# Nanobody mutations against a DUF370 domain-containing protein

Target, a DUF370 domain-containing protein: MMYVHAGNSRIIRTKSIIGIFDMDTATMAPATREFLKRAEKDGRLVNIREELPKSFIVTEDPGKKVYVSQLSVGALIGRSREGE

Starting nanobody, numbered sequentially along the chain: QVQLVETGGGLVQTGGSLRLSCKASGRTSSIATMGWFRQAPGKERDFVAKIGLLLGTTTYADSVKGRFTISRDNASNMVYLLMNNLKPEDTAVYYCAASADYSSPLYFEGDVDYWGQGTQVTVSS

In silico complex, binder last:
Amino acid sequence: MMYVHAGNSRIIRTKSIIGIFDMDTATMAPATREFLKRAEKDGRLVNIREELPKSFIVTEDPGKKVYVSQLSVGALIGRSREGE
Amino acid sequence: QVQLVETGGGLVQTGGSLRLSCKASGRTSSIATMGWFRQAPGKERDFVAKIGLLLGTTTYADSVKGRFTISRDNASNMVYLLMNNLKPEDTAVYYCAASADYSSPLYFEGDVDYWGQGTQVTVSS
Repeated sequence: MMYVHAGNSRIIRTKSIIGIFDMDTATMAPATREFLKRAEKDGRLVNIREELPKSFIVTEDPGKKVYVSQLSVGALIGRSREGE
Repeated sequence: QVQLVETGGGLVQTGGSLRLSCKASGRTSSIATMGWFRQAPGKERDFVAKIGLLLGTTTYADSVKGRFTISRDNASNMVYLLMNNLKPEDTAVYYCAASADYSSPLYFEGDVDYWGQGTQVTVSS
């Protein structure tokens, strides 16, 4: 089973990842902003670090967590491919 | 560890307003949500309002919607509860509450990771 290190010692199973999204580009869509607000309201939004968020990771982890990361999409994809 | 300290409680008359403040200190970086519960005499602690610390998403109990406003100041680690149009049934000890990133939503007493000491609000007729 392979994992992606999403920062701050957090690891996420690659098989659990539904998608990795750029924070600035994806949140230009209102539906994305509402999705993230719903995740926060439901206790599913996990902020990996208090630094400026660059990406968010949608998962099928238990509780369907959405992780907010200071790492770029490119950095996360690179880490995932190295684990393969 | 996280410490929560409430201020701003007191005696007000029906229809009056009051603003509660909660200061968080300690290891606050792990807190995802802060909010308020209240406990009337002889009753359990009931959810009042919560606010997410990343996006600012607010949620209110039906009994306070339209009258209470929760807000935050992340720079000062403060959360506020502005209570307008107060009624005698709002009389209770108000507790600041917080939950961590990995915890359940802050809706029930069992969801709470950190509690404040409480501040009394008394609404006279």

All structures and reported effects were computed by a prediction model, not measured.

## Thr58→Glu, Ala100→Arg, Asp101→Ser and Phe108→Gly

In the binder, CDR3's Asp101 formed a salt bridge with target Arg10, while Thr58 in CDR2 and Ala100 and Phe108 in CDR3 had no stable contacts. The mutated design ranked level with the start, which remained the incumbent. Ser101 lay against target Val46 and the other new residues stayed free, suggesting that the salt bridge was replaceable.

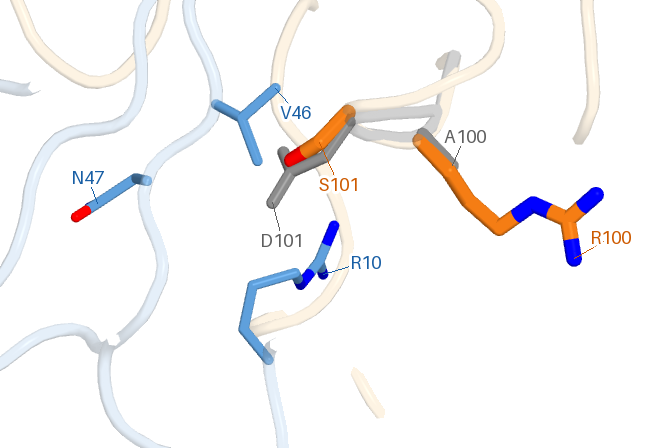
Asp101→Ser and Ala100→Arg, with old side chains gray, new ones orange, and target Arg10, Val46 and Asn47 blue. Dashes in these pictures mark polar contacts in a single prediction; the discussion ignores those that don't recur across predictions.

## Leu53→Arg

Leu53 in CDR2 only grazed target Glu40. With arginine there, the design ranked lower and could not be placed reliably on the target. A nearby acidic residue was apparently not enough to make a positive charge useful.

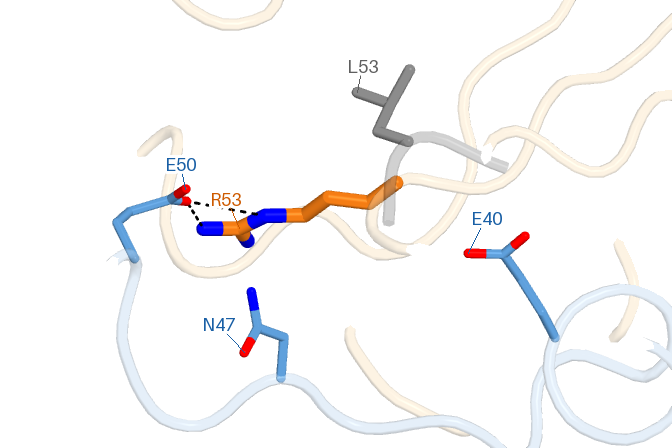
Leu53→Arg with target Glu40, Asn47 and Glu50.

## Gly52→Pro and Leu55→Ala

In CDR2, Gly52 brushed target Glu40, while Leu55 packed against target Leu36, Lys37, Glu40 and Leu45 and hydrogen-bonded to Glu40 through its backbone. The design was predicted to bind worse, and its pose was uncertain. Alanine may have left the target helix poorly covered, or proline may have strained the loop.

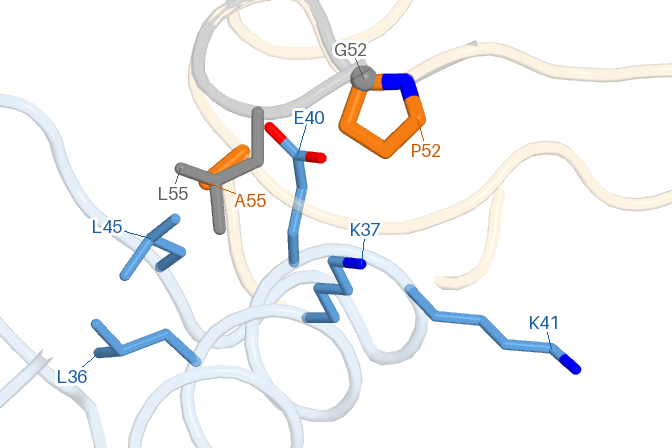
Leu55→Ala and Gly52→Pro on the earlier pose, with target Leu36, Lys37 and Glu40.

## Leu55→Tyr and Thr59→Lys

These CDR2 mutations replaced Leu55, on the target helix, and Thr59, which rested against target Lys41. Predicted binding was weaker, and no clear pose emerged. Tyrosine may have been too bulky, or the new lysine may have repelled target Lys41.

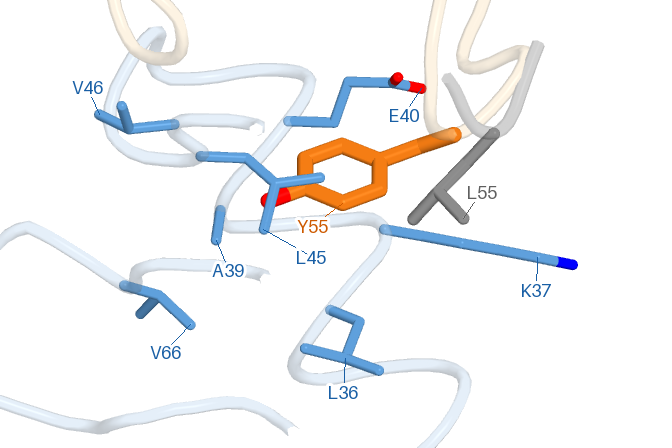
Leu55→Tyr on the earlier pose, with target Leu36, Lys37 and Leu45.

## Ser29→Pro, Leu55→Met, Pro105→Ser and Tyr107→Arg

Besides the helix-packing Leu55, this design changed marginal contacts: CDR1's Ser29 near target Glu50, and CDR3's Pro105 and Tyr107 near target Lys41. It ranked higher and became the incumbent.

Met55 kept leucine's contacts except that with target Leu45, Pro29 remained marginal, and Ser105 and Arg107 were free. Binder Thr57, Thr58 and Tyr102 gained contacts with target Lys37, Lys41 and Asn47, respectively. Meanwhile, binder Lys50 and Thr59 loosened from target Lys41, and Leu54 from target Asn47. A small reseating may have helped, but no single mutation could be credited.

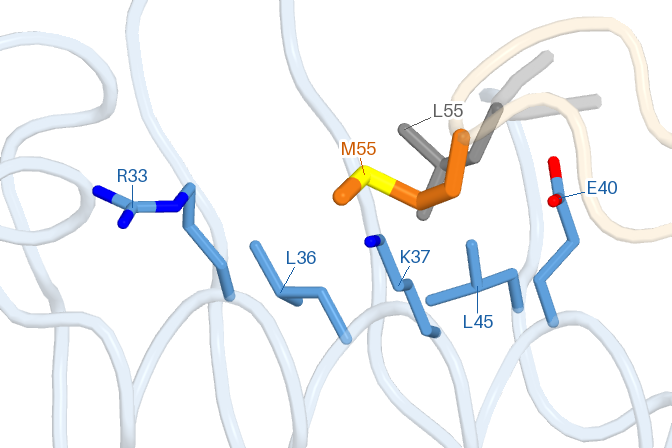
Leu55→Met with target Arg33, Leu36, Lys37 and Glu40.

## Thr57→Asp and Tyr102→Asp

CDR2's Thr57 hydrogen-bonded to target Glu40 through both backbone and side chain, and CDR3's Tyr102 covered target Leu45, Val46 and Asn47. The double mutant ranked lower. The nanobody adopted a different pose in which neither aspartate held a contact, plausibly because negative charge suited neither the glutamate nor the partly hydrophobic strand.

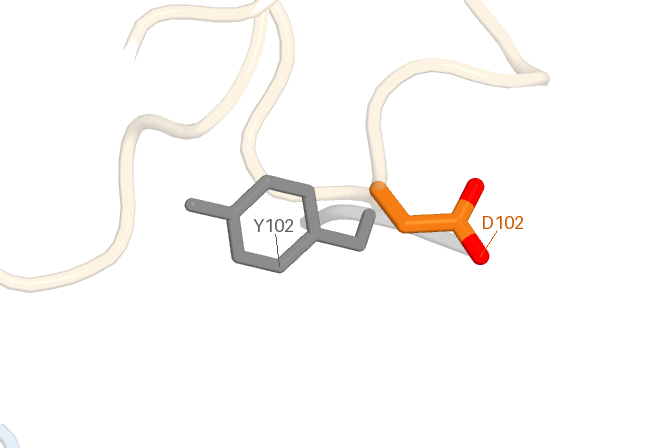
Tyr102→Asp, with the old binder laid onto the new pose and no target residue within drawing range.

## Gly56→Asp, Thr58→Ser, Thr59→Ile and Tyr102→Glu

The CDR2 backbone bonded to target Glu40 at Gly56 and to target Lys41 at Thr58. Binder Thr59 skimmed that lysine, and Tyr102 lay on the target strand. This design was predicted to bind worse and had no dependable pose. Acidic side chains were again possible culprits, though none was tested alone.

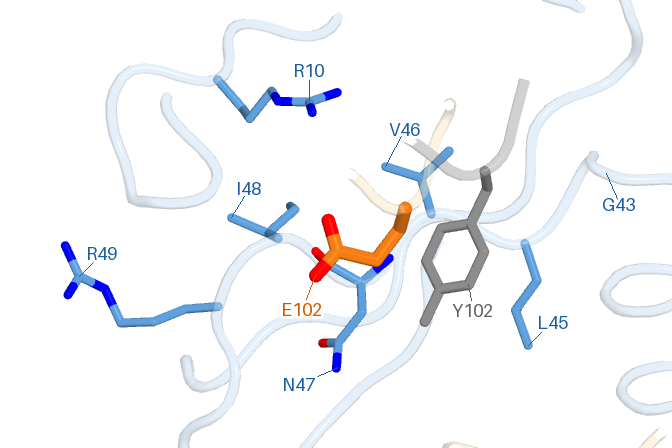
Tyr102→Glu with target Leu45, Val46 and Asn47.

## Pro29→Leu, Gly52→Pro, Leu53→Phe and Met55→Leu

Binder Pro29 lightly touched target Glu50, Gly52 and Leu53 did the same with target Glu40, and Met55 packed on the helix. The design ranked far lower, with its placement unresolved. Leucine had been accommodated at position 55 in the start, so the other mutations seemed likelier causes, perhaps especially a rigid proline replacing glycine.

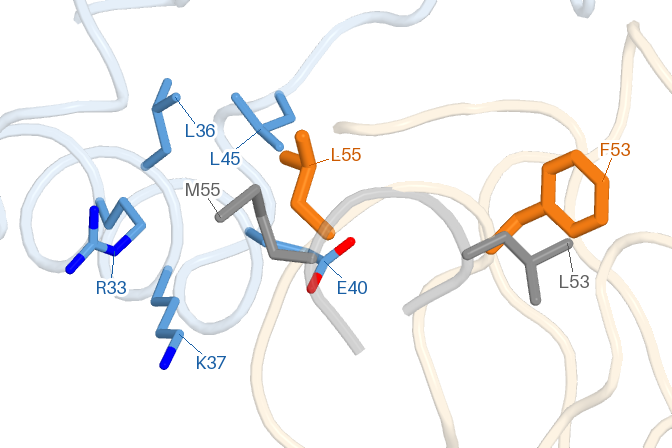
Met55→Leu and Leu53→Phe on the earlier pose, with target Leu36, Lys37 and Glu40.

## Thr28→Asn, Ile31→Arg, Leu54→Glu and Ser103→Glu

In CDR1, Thr28 hydrogen-bonded to target Glu50 and Ile31 grazed it. CDR2's Leu54 packed against target Leu45 and Val68, and CDR3's Ser103 brushed target Gly43. Predicted binding was much weaker, with no trustworthy pose. Glu54 may have been particularly costly, bringing charge to a hydrophobic patch beside target Glu40.

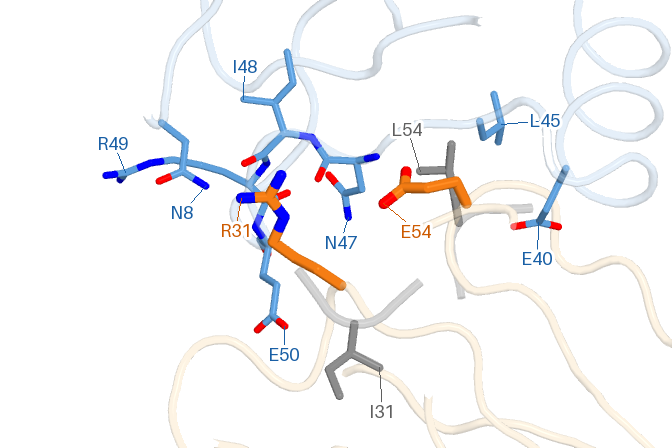
Leu54→Glu and Ile31→Arg on the earlier pose, with target Glu40, Leu45 and Glu50.

## Ala100→Arg and Ser105→Gly

Neither Ala100 nor Ser105 in CDR3 had a lasting target contact. Mutating both gave a design that ranked higher and took over as incumbent.

Arg100 formed a salt bridge with target Glu50 and a backbone hydrogen bond to target Asn47, while Gly105 stayed free. In CDR1, Arg27 also paired with target Glu50, and Pro29 engaged target Arg49 and Glu51. Positive charge probably complemented this acidic loop. However, Arg100 had made no stable contact in the first design, so any benefit appeared to depend on the surrounding sequence.

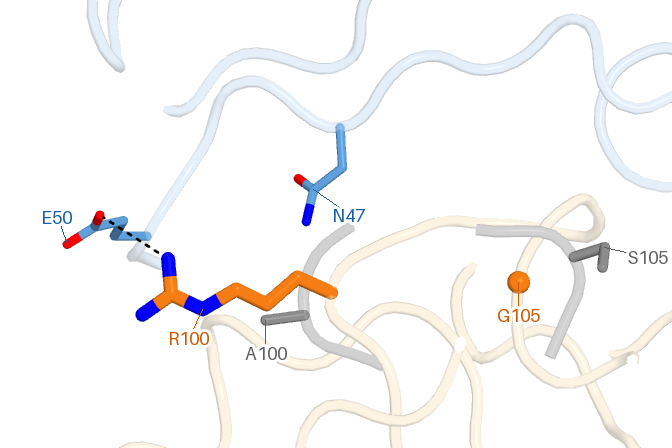
Ala100→Arg and Ser105→Gly with target Asn47 and Glu50, the old binder laid onto the new pose.

## Ile31→Val and Ser103→Thr

Binder Ile31 just reached target Arg49, and Ser103 hydrogen-bonded to the backbone of target Glu40. The ranking was essentially unchanged, so the incumbent stayed. Val31 remained peripheral and Thr103 packed against target Gly43 instead, apparently an even trade.

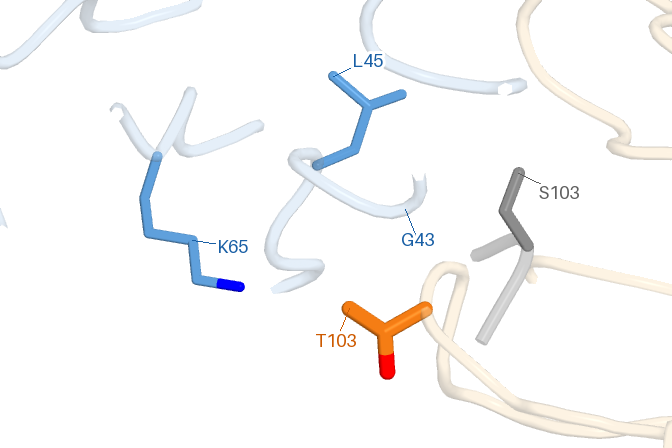
Ser103→Thr with target Gly43, Leu45 and Lys65, the old binder laid onto the new pose.

## Pro29→Tyr, Gly52→Asn, Leu54→Ser and Gly56→His

Binder Pro29 held target Arg49 and Glu51, and Leu54 nestled among target Met23, Leu45 and Pro53. Target Glu40 bonded to the backbones of binder Leu54 and Gly56 and lay close to Gly52. The design was predicted to bind far worse and lacked a reliable pose. Serine probably gave up hydrophobic packing, and replacing both glycines may have distorted CDR2.

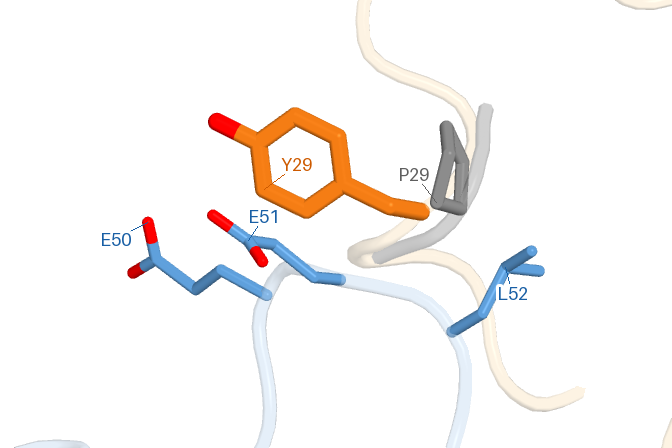
Pro29→Tyr on the earlier pose, with target Glu50, Glu51 and Leu52.

## Glu109→Pro

Glu109 in CDR3 made no persistent contact with the target. The proline design ranked about the same and was not kept. Pro109 was equally uninvolved, consistent with a position outside the interface.

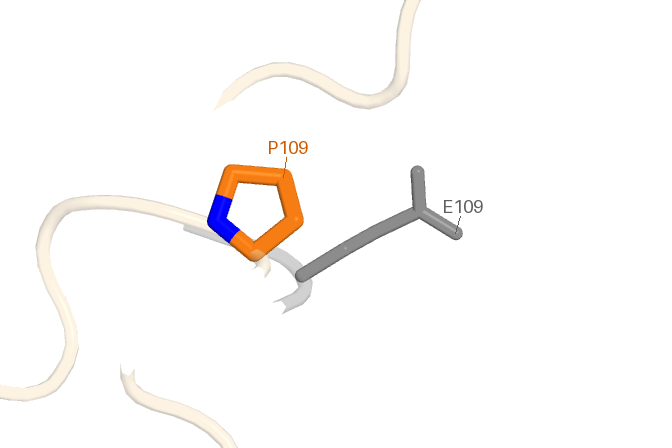
Glu109→Pro, with no target residue near enough to draw.

## Ser30→Asn, Leu54→Ile, Gly56→Trp and Tyr102→Trp

CDR1's Ser30 contacted target Asn47 and Glu50, while binder Leu54 filled the hydrophobic patch and Gly56 bonded to target Glu40. Binder Tyr102 packed on target Leu45, Asn47 and Val68 and hydrogen-bonded to target Arg49. This combination ranked far below the incumbent and could not be positioned with confidence. The tryptophans may have crowded the interface, although the subtler mutations could have mattered as much.

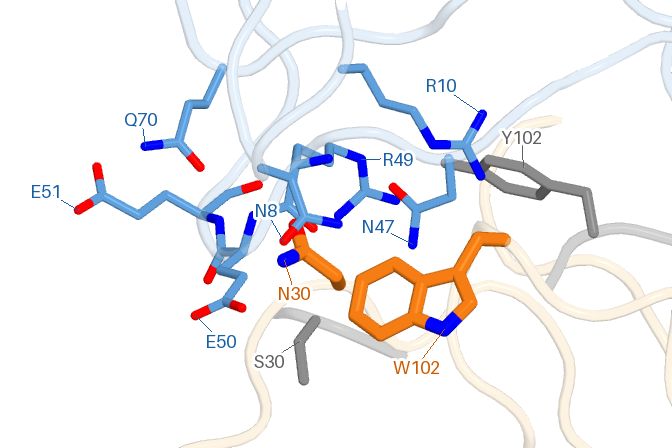
Tyr102→Trp and Ser30→Asn on the earlier pose, with target Asn47, Arg49 and Glu50.

## Thr33→Ile

Thr33 in CDR1 had no stable target contact. With isoleucine, the design was predicted to bind more tightly and became the incumbent.

Ile33 did not engage the target either. Binder Pro29 gained packing on target Glu50, and Tyr102 gained packing on target Glu40 but lost its bond to target Arg49. Binder Ala32 and Arg100 lost contacts with target Asn47. These exchanges did not clearly explain the gain, which may have come from indirect support of the loops.

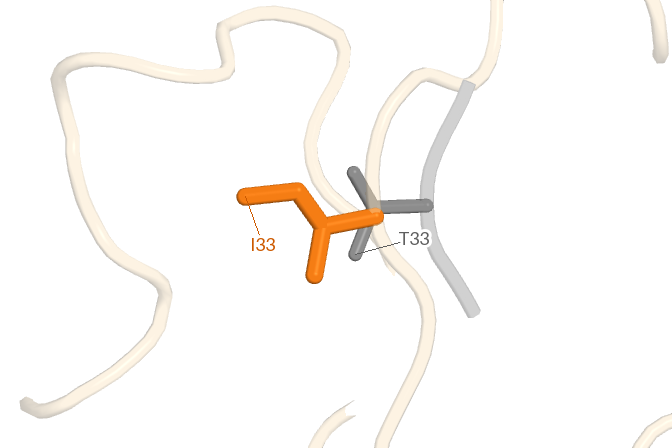
Thr33→Ile, with no target residue near enough to draw.

## Leu54→Ile

Binder Leu54 packed against target Met23, Leu45, Pro53 and Val68, with its backbone bonded to target Glu40. Its isomer ranked far lower.

Ile54 kept the backbone bond and touched target Leu45, Asn47 and Val68, but no longer reached Met23 or Pro53. In CDR1, Pro29 lost its hold on target Arg49 and Glu51, and Ser30 lost its bond to target Asn47. Isoleucine branches closer to the backbone than leucine, so the patch seemed to require a particular shape as well as hydrophobicity.

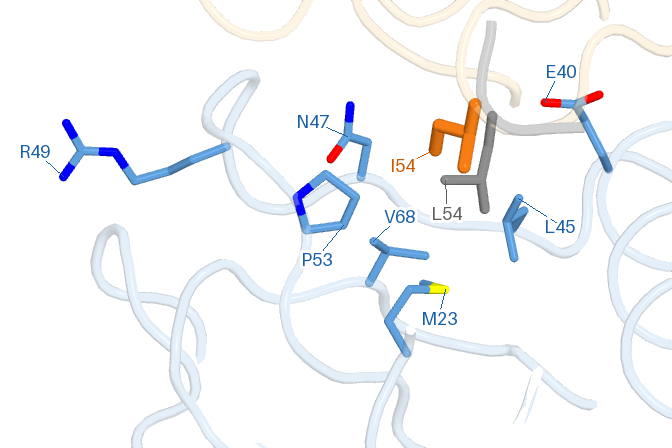
Leu54→Ile with target Met23, Leu45, Pro53 and Val68.

## Pro29→Ser and Thr58→Glu

Binder Pro29 made backbone hydrogen bonds to target Asn47 and Arg49 and packed on Glu50 and Glu51, while the backbone of binder Thr58 bonded to target Lys41. The pair of mutations weakened predicted binding. Ser29 exchanged the bond to target Asn47 for one to the backbone of target Glu50, and Glu58 kept its bond. Because Glu58 had appeared in a neutral design, losing proline's rigidity was the likelier, though unproven, cause.

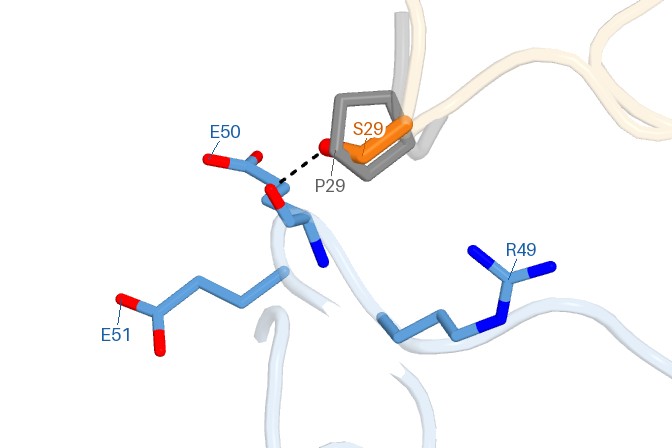
Pro29→Ser with target Arg49, Glu50 and Glu51.

## Thr59→Pro

Thr59 in CDR2 had only a glancing contact with target Lys41. Proline left the design ranked far lower. Pro59 made no stable contact, and neighbouring Thr58 lost its backbone bond to target Lys41. Farther away, binder Pro29 came off target Glu50 and Arg100 regained its bond to target Asn47. Proline restricts the backbone and lacks an amide hydrogen, so it probably disturbed this end of CDR2.

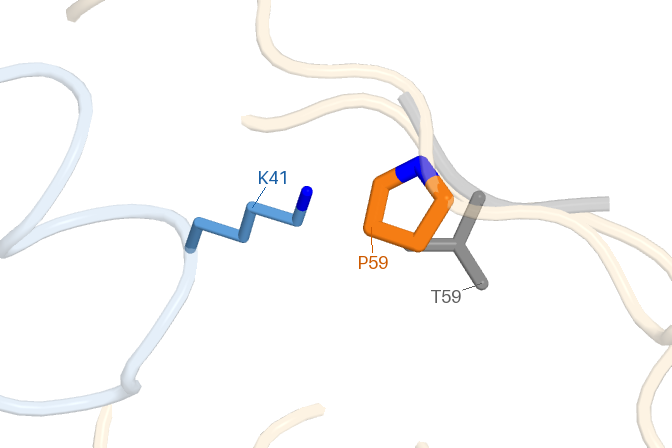
Thr59→Pro with target Lys41.

## Pro29→Asp, Ile31→Asn, Gly52→Lys and Tyr102→Leu

Binder Pro29 lay against the acidic target loop, while Ile31 and Gly52 grazed target Asn47 and Glu40, respectively. Binder Tyr102 covered target Glu40, Gly43, Leu45 and Asn47. The design was predicted to bind much more weakly, and its pose was unclear. Repulsion of Asp29, crowding by Lys52 and loss of the aromatic ring could each have contributed.

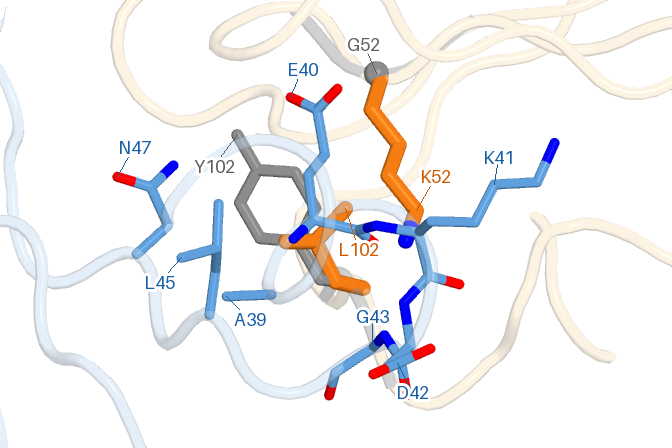
Tyr102→Leu and Gly52→Lys on the earlier pose, with target Glu40, Gly43, Leu45 and Asn47.

## The resulting nanobody

The best design was the incumbent established by Thr33→Ile. It carried Ser29→Pro, Thr33→Ile, Leu55→Met, Ala100→Arg, Pro105→Gly and Tyr107→Arg, and ranked far higher than the start, with moderate confidence in its predicted interface.

Final sequence: QVQLVETGGGLVQTGGSLRLSCKASGRTPSIAIMGWFRQAPGKERDFVAKIGLLMGTTTYADSVKGRFTISRDNASNMVYLLMNNLKPEDTAVYYCAASRDYSSGLRFEGDVDYWGQGTQVTVSS

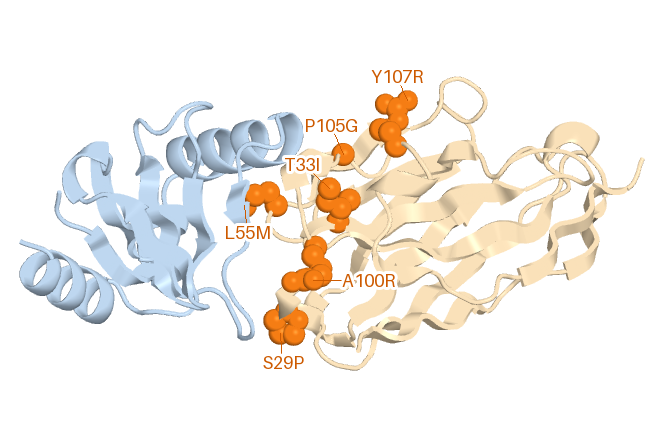
The final complex, with the target pale blue, the binder pale orange and side chains that differ from the start as orange spheres.

## What the predictions favored

CDR2 carried the core of the interface, with the backbone of residues 54 to 57 and the Thr57 hydroxyl bonded to target Glu40, and the Thr58 backbone to target Lys41. The predictions favored leucine at binder position 54, against target Met23, Leu45, Pro53 and Val68. They accommodated methionine or leucine at 55, along the target helix. Glycines at 52 and 56 and tyrosine at 102 also seemed preferred, although these were only mutated in combinations.

At the target's acidic Glu50 and Glu51, the favored binder offered Pro29 for packing and Arg27 and Arg100 for salt bridges, with the Pro29 and Ser30 backbones bonded to target Asn47. Isoleucine was preferred to threonine at binder position 33 despite making no stable target contact.

Single mutations argued against isoleucine at 54, proline at 59 and arginine at 53. Combined mutations suggested, less firmly, avoiding acidic side chains at binder positions 29, 54, 56, 57 and 102, and added bulk at the CDR2 glycines.